The target is the ribosome hibernation promoting factor from Thermotogota, possibly just one domain of it: MDYRITGKGVEISDAIKNYLEKRLDKVDRVIYDDELVSFNVRIEKDGKNQYVVKFNMNLKGNIINVEERHPDIYTAIDFASDALEKQVKKLKEKIKNHDHRRSVPVERPLEEPGEFSPSDKISSVKRVSLLNMDLDEAVMQMEELNHKFLVFRNVNTGEINMLYRDEDGEIHLLEMAE

The starting design is a 77-residue helical minibinder: SRKEAYIRMLRVLMKIMLELQNELREAEEELEELEEDEEDEYEIEEIKEKIENIKFYMEIAMYYIEEIEELIKEEDQ

The predicted pose of the binder on its target:
Amino acid sequence: MDYRITGKGVEISDAIKNYLEKRLDKVDRVIYDDELVSFNVRIEKDGKNQYVVKFNMNLKGNIINVEERHPDIYTAIDFASDALEKQVKKLKEKIKNHDHRRSVPVERPLEEPGEFSPSDKISSVKRVSLLNMDLDEAVMQMEELNHKFLVFRNVNTGEINMLYRDEDGEIHLLEMAE
Amino acid sequence: SRKEAYIRMLRVLMKIMLELQNELREAEEELEELEEDEEDEYEIEEIKEKIENIKFYMEIAMYYIEEIEELIKEEDQ
């Protein structure tokens, strides 16, 4: 699994890297290599003796953010790795359920045989695709991951929705109306 | 209409982008001041990481702006 790791207030030793790779092995088993666009890992020392482990994973434009903190760095890695695995499995289960619910083999509308991938016009592997989720899940991600904004496709309506946070920290929804 | 909703989304995203650009400018000015005064290396590294986080969110916002612009073009078809 290819990823970038940075540290703040903590030295990223070989022991930490090896432990992280071991814990991430379960996530790697459920991700195909062609699905992973980027994976950033950041480990910080926060306040007095608190470690914060942050994961930002892009799976074909599906962004997963995880943040866990604990006084013990290896425990923080464990919690973050477990949370990441859960979110990856949840994402892949949603994709599988969409395909399973179609009784006719319907080709994905975004796939065209023999044509260039749209990503060929983008100079980097940074792809952000609209996540398919319901509103409750989107609100939960805004709250749990402290996002400033989130654009997603609402699975209940099929329409694009947007959540954003105003200056007072309140979350607002933009949805298709009328 | 769907097009009107997309346009409202673009306006919010562009406002967010402007705020991020202002935050980036302020953070870069703070970094320059800290480097000139030879401040604590920990504070310099902290502001550098803040700058990288701001840039990351600007990239995401730009990607959403481009996607919404594509959707608006599809509505005009």

The site is made mostly of β-strands and their adjoining loops. It takes in an N-terminal region of the target, roughly Arg4 to Asn65, a loop around Arg108, and a C-terminal region from Lys126 to Met176. Every structure and binding outcome here is computed, and nothing has been measured. A script picks the mutations, and each variant is compared with the current lead, which at first is the starting design.

Round 1 tries p.Lys15Val + p.Phe56Arg, in binder helices 1 and 2 respectively. The starting design cannot be placed reliably on the target, so neither original residue has assignable contacts. Predicted binding is essentially unchanged. The variant's placement is also uncertain, leaving no interface to interpret, and both mutations are dropped.

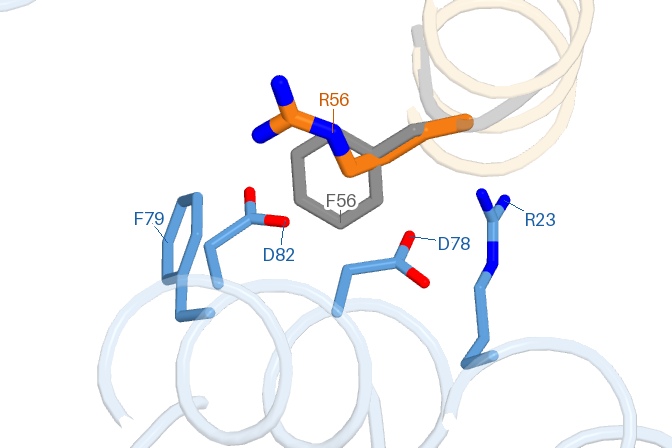
The p.Phe56Arg site, with the old binder laid onto the new pose, shows the old side chain in gray, the new one in orange, and target Arg23, Asp78, Phe79 and Asp82 in blue. Here and below, any dashes link polar atoms that lie close in one sampled model; a bond that most other predictions lack is treated as absent in the text.

Round 2 makes p.Glu49Asn + p.Ile60Arg, both in helix 2 and again without trustworthy prior contacts. Predicted binding is improved, and this becomes the current lead. Binder Asn49 hydrogen-bonds to target Ser38, while Arg60 lies against target Phe149. A neutral amide suits a polar strand surface, and arginine can rest along an aromatic ring. The pair plausibly ties the helix to both regions of the site, though neither mutation can be credited alone.

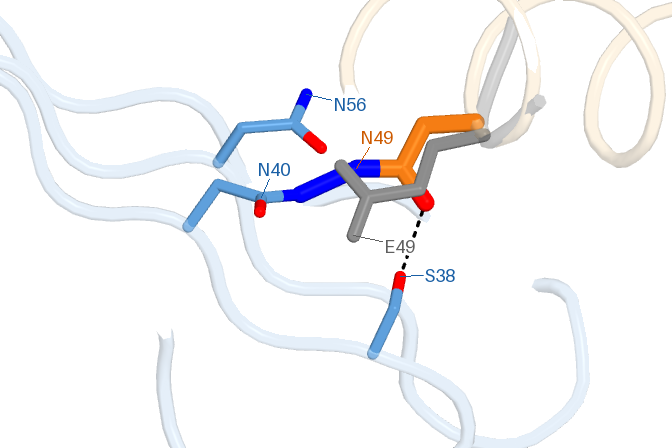
The p.Glu49Asn site with target Ser38, Asn40 and Asn56, the old binder superimposed on the new pose.

In round 3 the mutations are p.Leu20Tyr + p.Tyr42Phe. Leu20, in helix 1, touches target Lys148, and Tyr42, early in helix 2, touches target Thr6 and Arg42. The variant comes out ahead in the prediction, and both changes are kept. Tyr20 reaches target Phe149 as well as Lys148, and Phe42 settles among target Asn40, Val41, Arg42, Lys54 and Asn56. Losing the hydroxyl may let the ring fit better among those side chains, although either mutation could explain the gain. Binder Ile16 and Glu19 also engage Lys148, while Tyr57 and Tyr64 let go of target Phe149 and Leu150, respectively.

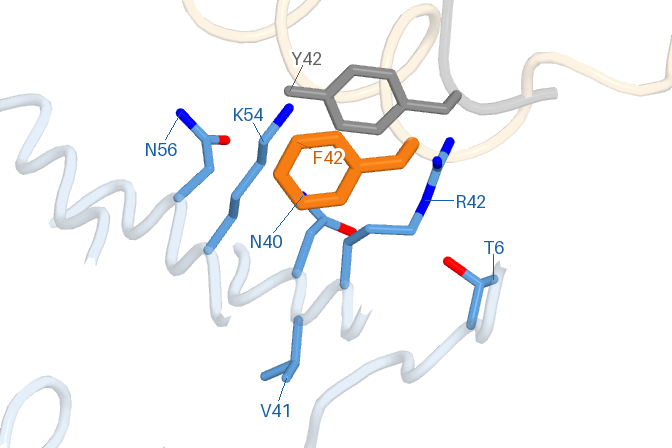
The p.Tyr42Phe site with target Thr6, Asn40, Val41, Arg42, Lys54 and Asn56.

Round 4 tests p.Glu67Phe, replacing a helix 2 glutamate that forms a salt bridge with target Arg108. The prediction is about level, so the current lead stays. Phe67 finds target Leu130 and Ile160, but binder Tyr20 and Arg60 leave target Phe149, and Tyr57 loses a hydrogen bond to target His147. The new hydrophobic contact may simply offset what is given up.

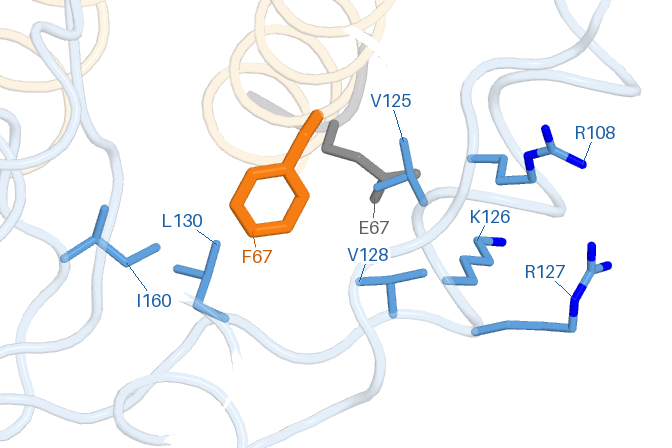
The p.Glu67Phe site with nearby target residues, including Arg108, Val128, Leu130 and Ile160.

Round 5 combines p.Ala5Leu + p.Glu67Phe. Ala5, in helix 1, touches target Met176, and Glu67 still pairs with target Arg108. Predicted binding is improved, and both mutations go forward. Leu5 extends across target Leu174, Glu175 and Met176, while Phe67 meets target Val128, Leu130 and Ile160. Binder Leu71 also reaches Ile160, although Tyr6 and Val12 lose some packing. Since Phe67 alone made no clear difference, Leu5 accounts for the gain in this background, probably because a longer side chain covers surface that alanine cannot. Whether it needs Phe67 is untested.

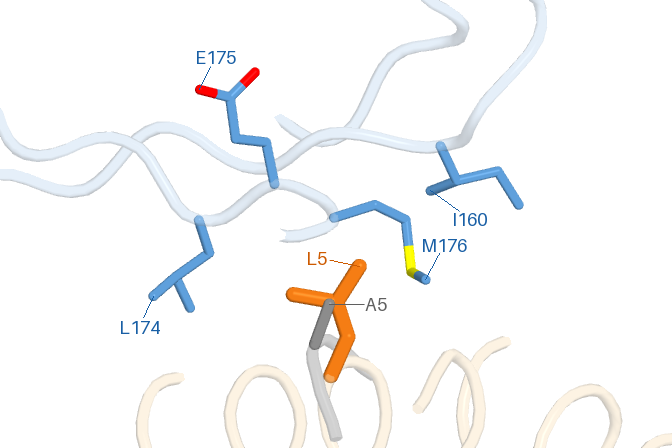
The p.Ala5Leu site with target Ile160, Leu174, Glu175 and Met176.

Round 6 introduces p.Phe56Tyr at a helix 2 position with no persistent target contact. Predicted binding is about the same, and phenylalanine stays. Tyrosine finds no regular partner either, so its hydroxyl presumably has little to contribute.

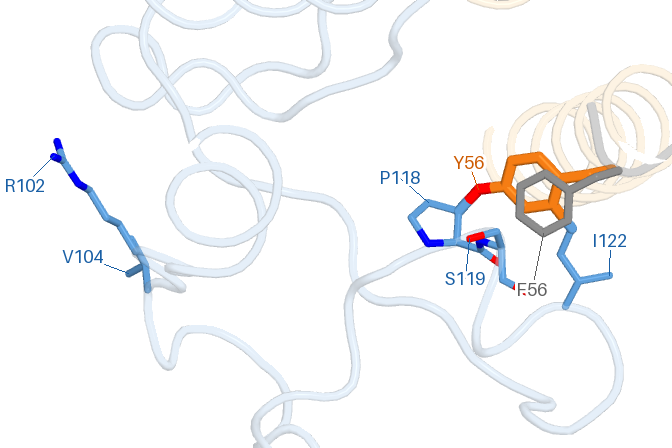
The p.Phe56Tyr site with target Arg102, Val104, Pro118, Ser119 and Ile122.

Round 7 alters the start of helix 2 with p.Glu41Tyr + p.Glu45Lys. Both glutamates form salt bridges with target Arg4, and Glu45 also rests against target Asn40. This variant comes out behind in the prediction and is discarded. Tyr41 only grazes target Arg42, Lys45 scarcely reaches Asn40, and binder Asp40 and Phe42 lose some packing, although Tyr63 picks up target Lys126. Removing acids and adding a positive charge beside the target's arginines is a likely cause.

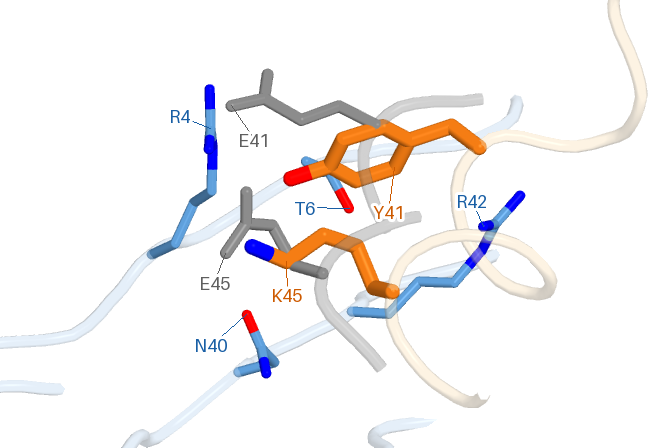
The p.Glu41Tyr + p.Glu45Lys sites with target Arg4, Thr6, Asn40 and Arg42.

Round 8 makes p.Tyr57His in helix 2, where the tyrosine just brushes target Gly61 and His147. Predicted binding is improved, and the variant takes over as the current lead. His57 sits against both residues and hydrogen-bonds to the Gly61 backbone. Neighboring Phe56 now meets target Lys60 and Gly61, though Asn49 gives up a hydrogen bond to target Asn58. The smaller ring seems to fit this loop better, bringing a polar nitrogen within reach of its main chain.

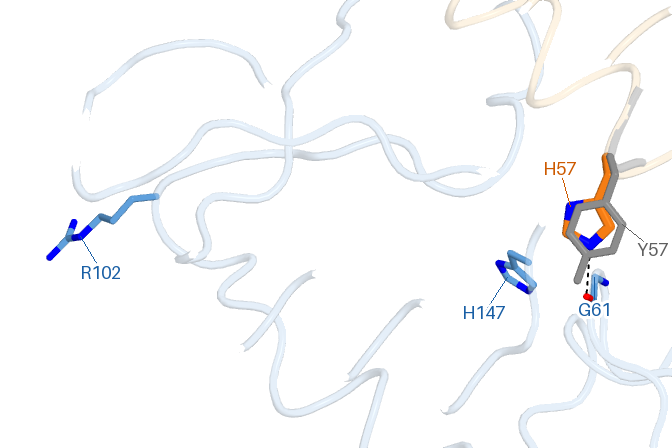
The p.Tyr57His site with target Gly61, Arg102 and His147.

Round 9 brings p.Phe42Thr + p.Tyr63Ile, both in helix 2. Phe42 occupies the strand surface around target Arg42, and Tyr63 leans on target Val106 and Arg108. Predicted binding is reduced, so neither change is kept. Neither replacement holds a consistent contact, and the binder shifts. Its Arg60 gains target His147, but Asp40, Glu41 and Glu43 lose their salt bridges. The shorter, β-branched side chains probably cannot fill in for the rings, and their separate effects are unknown.

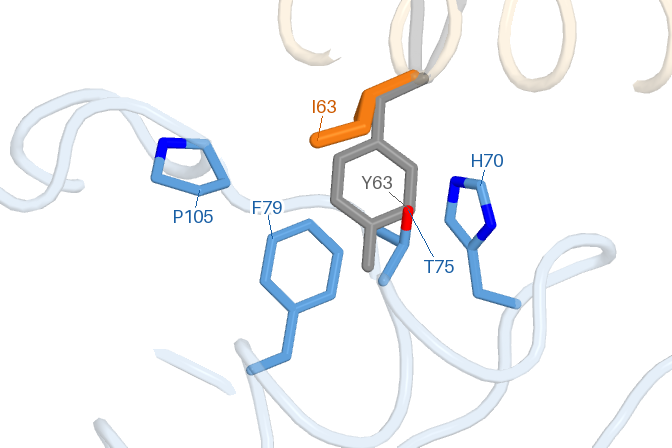
The p.Tyr63Ile site with target His70, Thr75, Phe79 and Pro105, the old binder overlaid on the new pose.

Round 10 tests p.Ser1Ile + p.His57Ser. Ser1, at the binder's tip, makes glancing contact with target Met176, while His57 engages target Gly61 and His147. The pair falls behind the current lead in the prediction. Ile1 remains as marginal as serine was, whereas Ser57 loses the histidine's interactions, and binder Asp40, Glu45 and Asn49 shed contacts too. Position 57 is therefore the likelier cause, with serine apparently too short to span the gap.

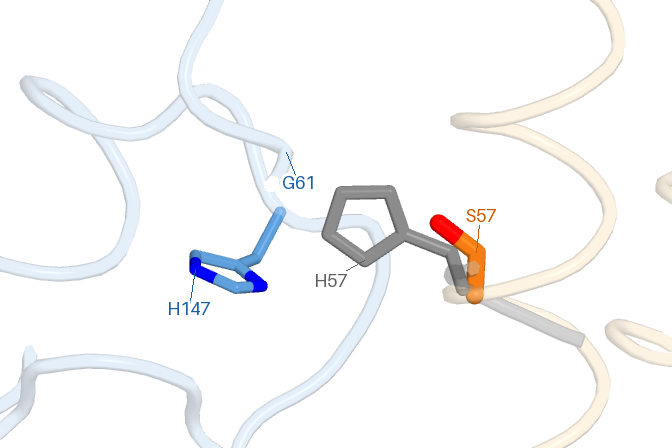
The p.His57Ser site with target Gly61 and His147.

In round 11, p.Ile16Arg replaces a helix 1 residue lying against target Lys148 and Phe149. Predicted binding is sharply reduced, and isoleucine is retained. The variant has no dependable placement, so its contacts cannot be read. A reasonable inference is that a long, positive side chain both disrupts hydrophobic packing and is repelled by Lys148.

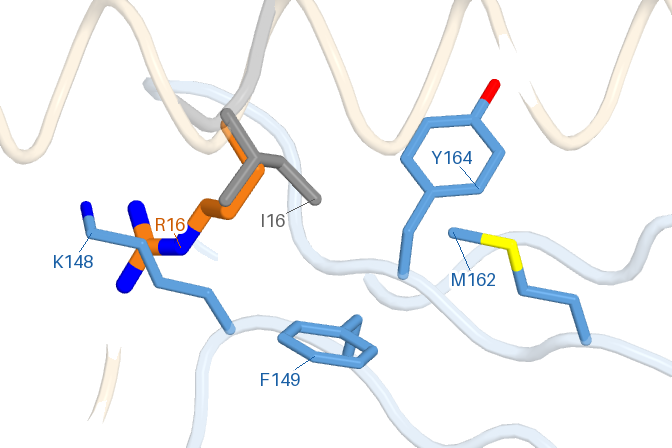
The p.Ile16Arg site with target Lys148, Phe149, Met162 and Tyr164, the variant laid onto the earlier design's pose.

Round 12 stays in helix 1 with p.Arg8Tyr + p.Tyr20His. Arg8 lightly touches target Leu174, and Tyr20 rests on target Lys148. The variant comes out behind in the prediction and is set aside. Yet Tyr8 makes fuller contact with Leu174, and His20 still meets Lys148, so the contacts do not explain the result.

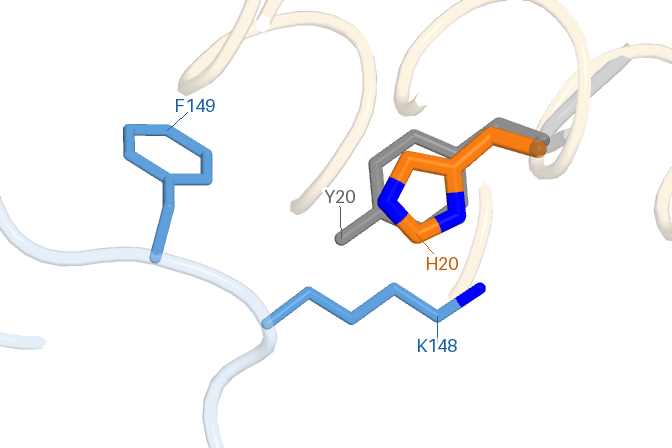
The p.Tyr20His site with target Lys148 and Phe149.

Round 13 makes p.Ala61Val + p.Tyr63Thr in helix 2. Ala61 faces target Phe149, and Tyr63 contacts target Val106 and Arg108. Predicted binding is reduced, leaving the current lead in place. Val61 still touches Phe149, but Thr63 only skims target Val128. Despite gains elsewhere, binder Arg60 loses its hydrogen bond to the Phe149 backbone, and Glu46 and His57 lose packing. Removing the Tyr63 ring may be costly, consistent with round 9, though crowding by valine could also contribute.

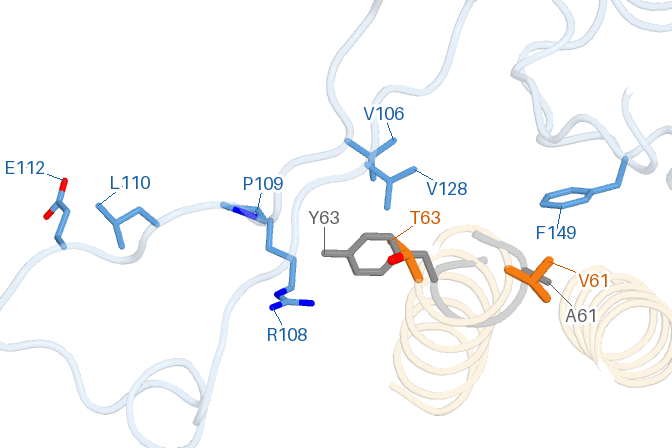
The p.Ala61Val + p.Tyr63Thr sites with target residues including Val106, Arg108, Val128 and Phe149.

Round 14 pairs p.Leu5His + p.Glu41Asp. Leu5 covers target Leu174 through Met176, and Glu41 forms a salt bridge with target Arg4. Predicted binding is effectively unchanged, and the pair is not adopted. His5 covers the same stretch and adds a hydrogen bond to the target Ile160 backbone. Asp41 leaves Arg4 for faint contact with target Thr6 and Arg42, while binder Met9, Glu43 and Leu71 lose interactions. Reach may matter more than hydrophobicity at position 5, although opposing effects could be cancelling.

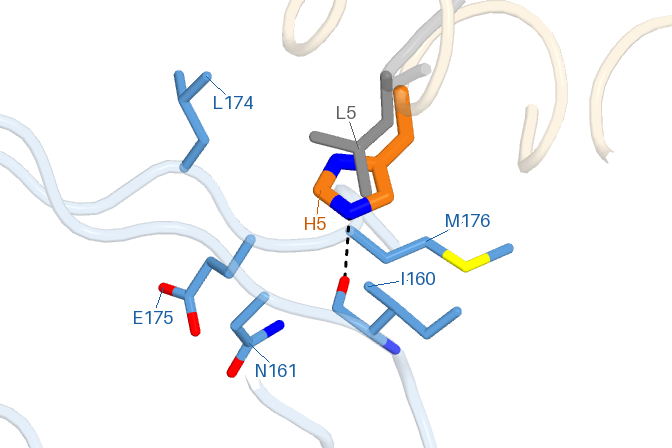
The p.Leu5His site with target Ile160, Asn161, Leu174, Glu175 and Met176.

Round 15 tries p.Asp40Ala in the loop before helix 2, where the aspartate forms a salt bridge with target Arg42. The variant draws level in the prediction, and Asp40 stays. Alanine makes no lasting contact, suggesting that this bridge is dispensable, perhaps because binder Glu43 also pairs with Arg42.

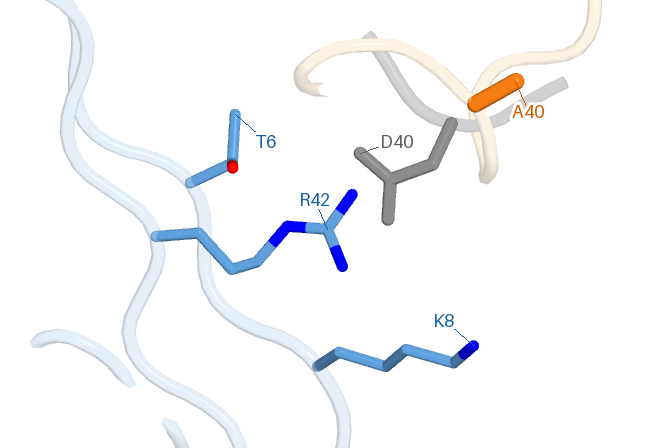
The p.Asp40Ala site with target Thr6, Lys8 and Arg42.

The best design overall is the one from round 8, which has a confidently modelled interface and comes out far ahead of the start in the prediction. It carries p.Ala5Leu + p.Leu20Tyr + p.Tyr42Phe + p.Glu49Asn + p.Tyr57His + p.Ile60Arg + p.Glu67Phe.

Its sequence is: SRKELYIRMLRVLMKIMLEYQNELREAEEELEELEEDEEDEFEIEEIKNKIENIKFHMERAMYYIEFIEELIKEEDQ

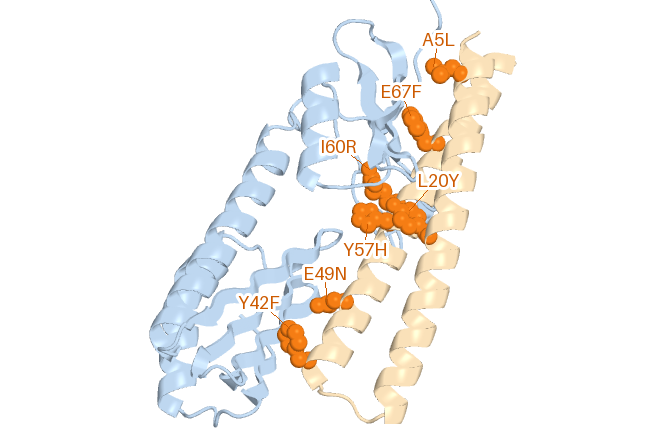
The whole final complex, with the target pale blue, the binder pale orange, and side chains that differ from the start as orange spheres.

The predictions favor a binder that spans both regions of the site. Against the C-terminal region, they favor largely hydrophobic packing: a side chain at position 5 long enough to cover target Leu174 through Met176, followed by Met9, Val12, Leu13 and Ile16 around target Met162 and Phe149. Binder Tyr20, Glu19 and Glu23 surround target Lys148, and Arg60 engages Phe149 and its backbone. Binder Tyr64, Phe67 and Leu71 extend the packing toward target Leu130 and Ile160. Many of these positions were never varied alone or at all, so their individual importance is uncertain.

Against the N-terminal region, the favored pattern is phenylalanine at 42, a neutral amide at 49, histidine at 57 to reach the target's Gly61 backbone, and acids near target Arg4 and Arg42, although not every salt bridge appears necessary. An aromatic ring at 63 seems to suit the target's Val106 and Arg108 loop. The predictions argue most strongly against arginine at 16. More tentatively, because the evidence comes from paired mutations, they disfavor short side chains at 42, 57 and 63, and making the start of helix 2 more positive.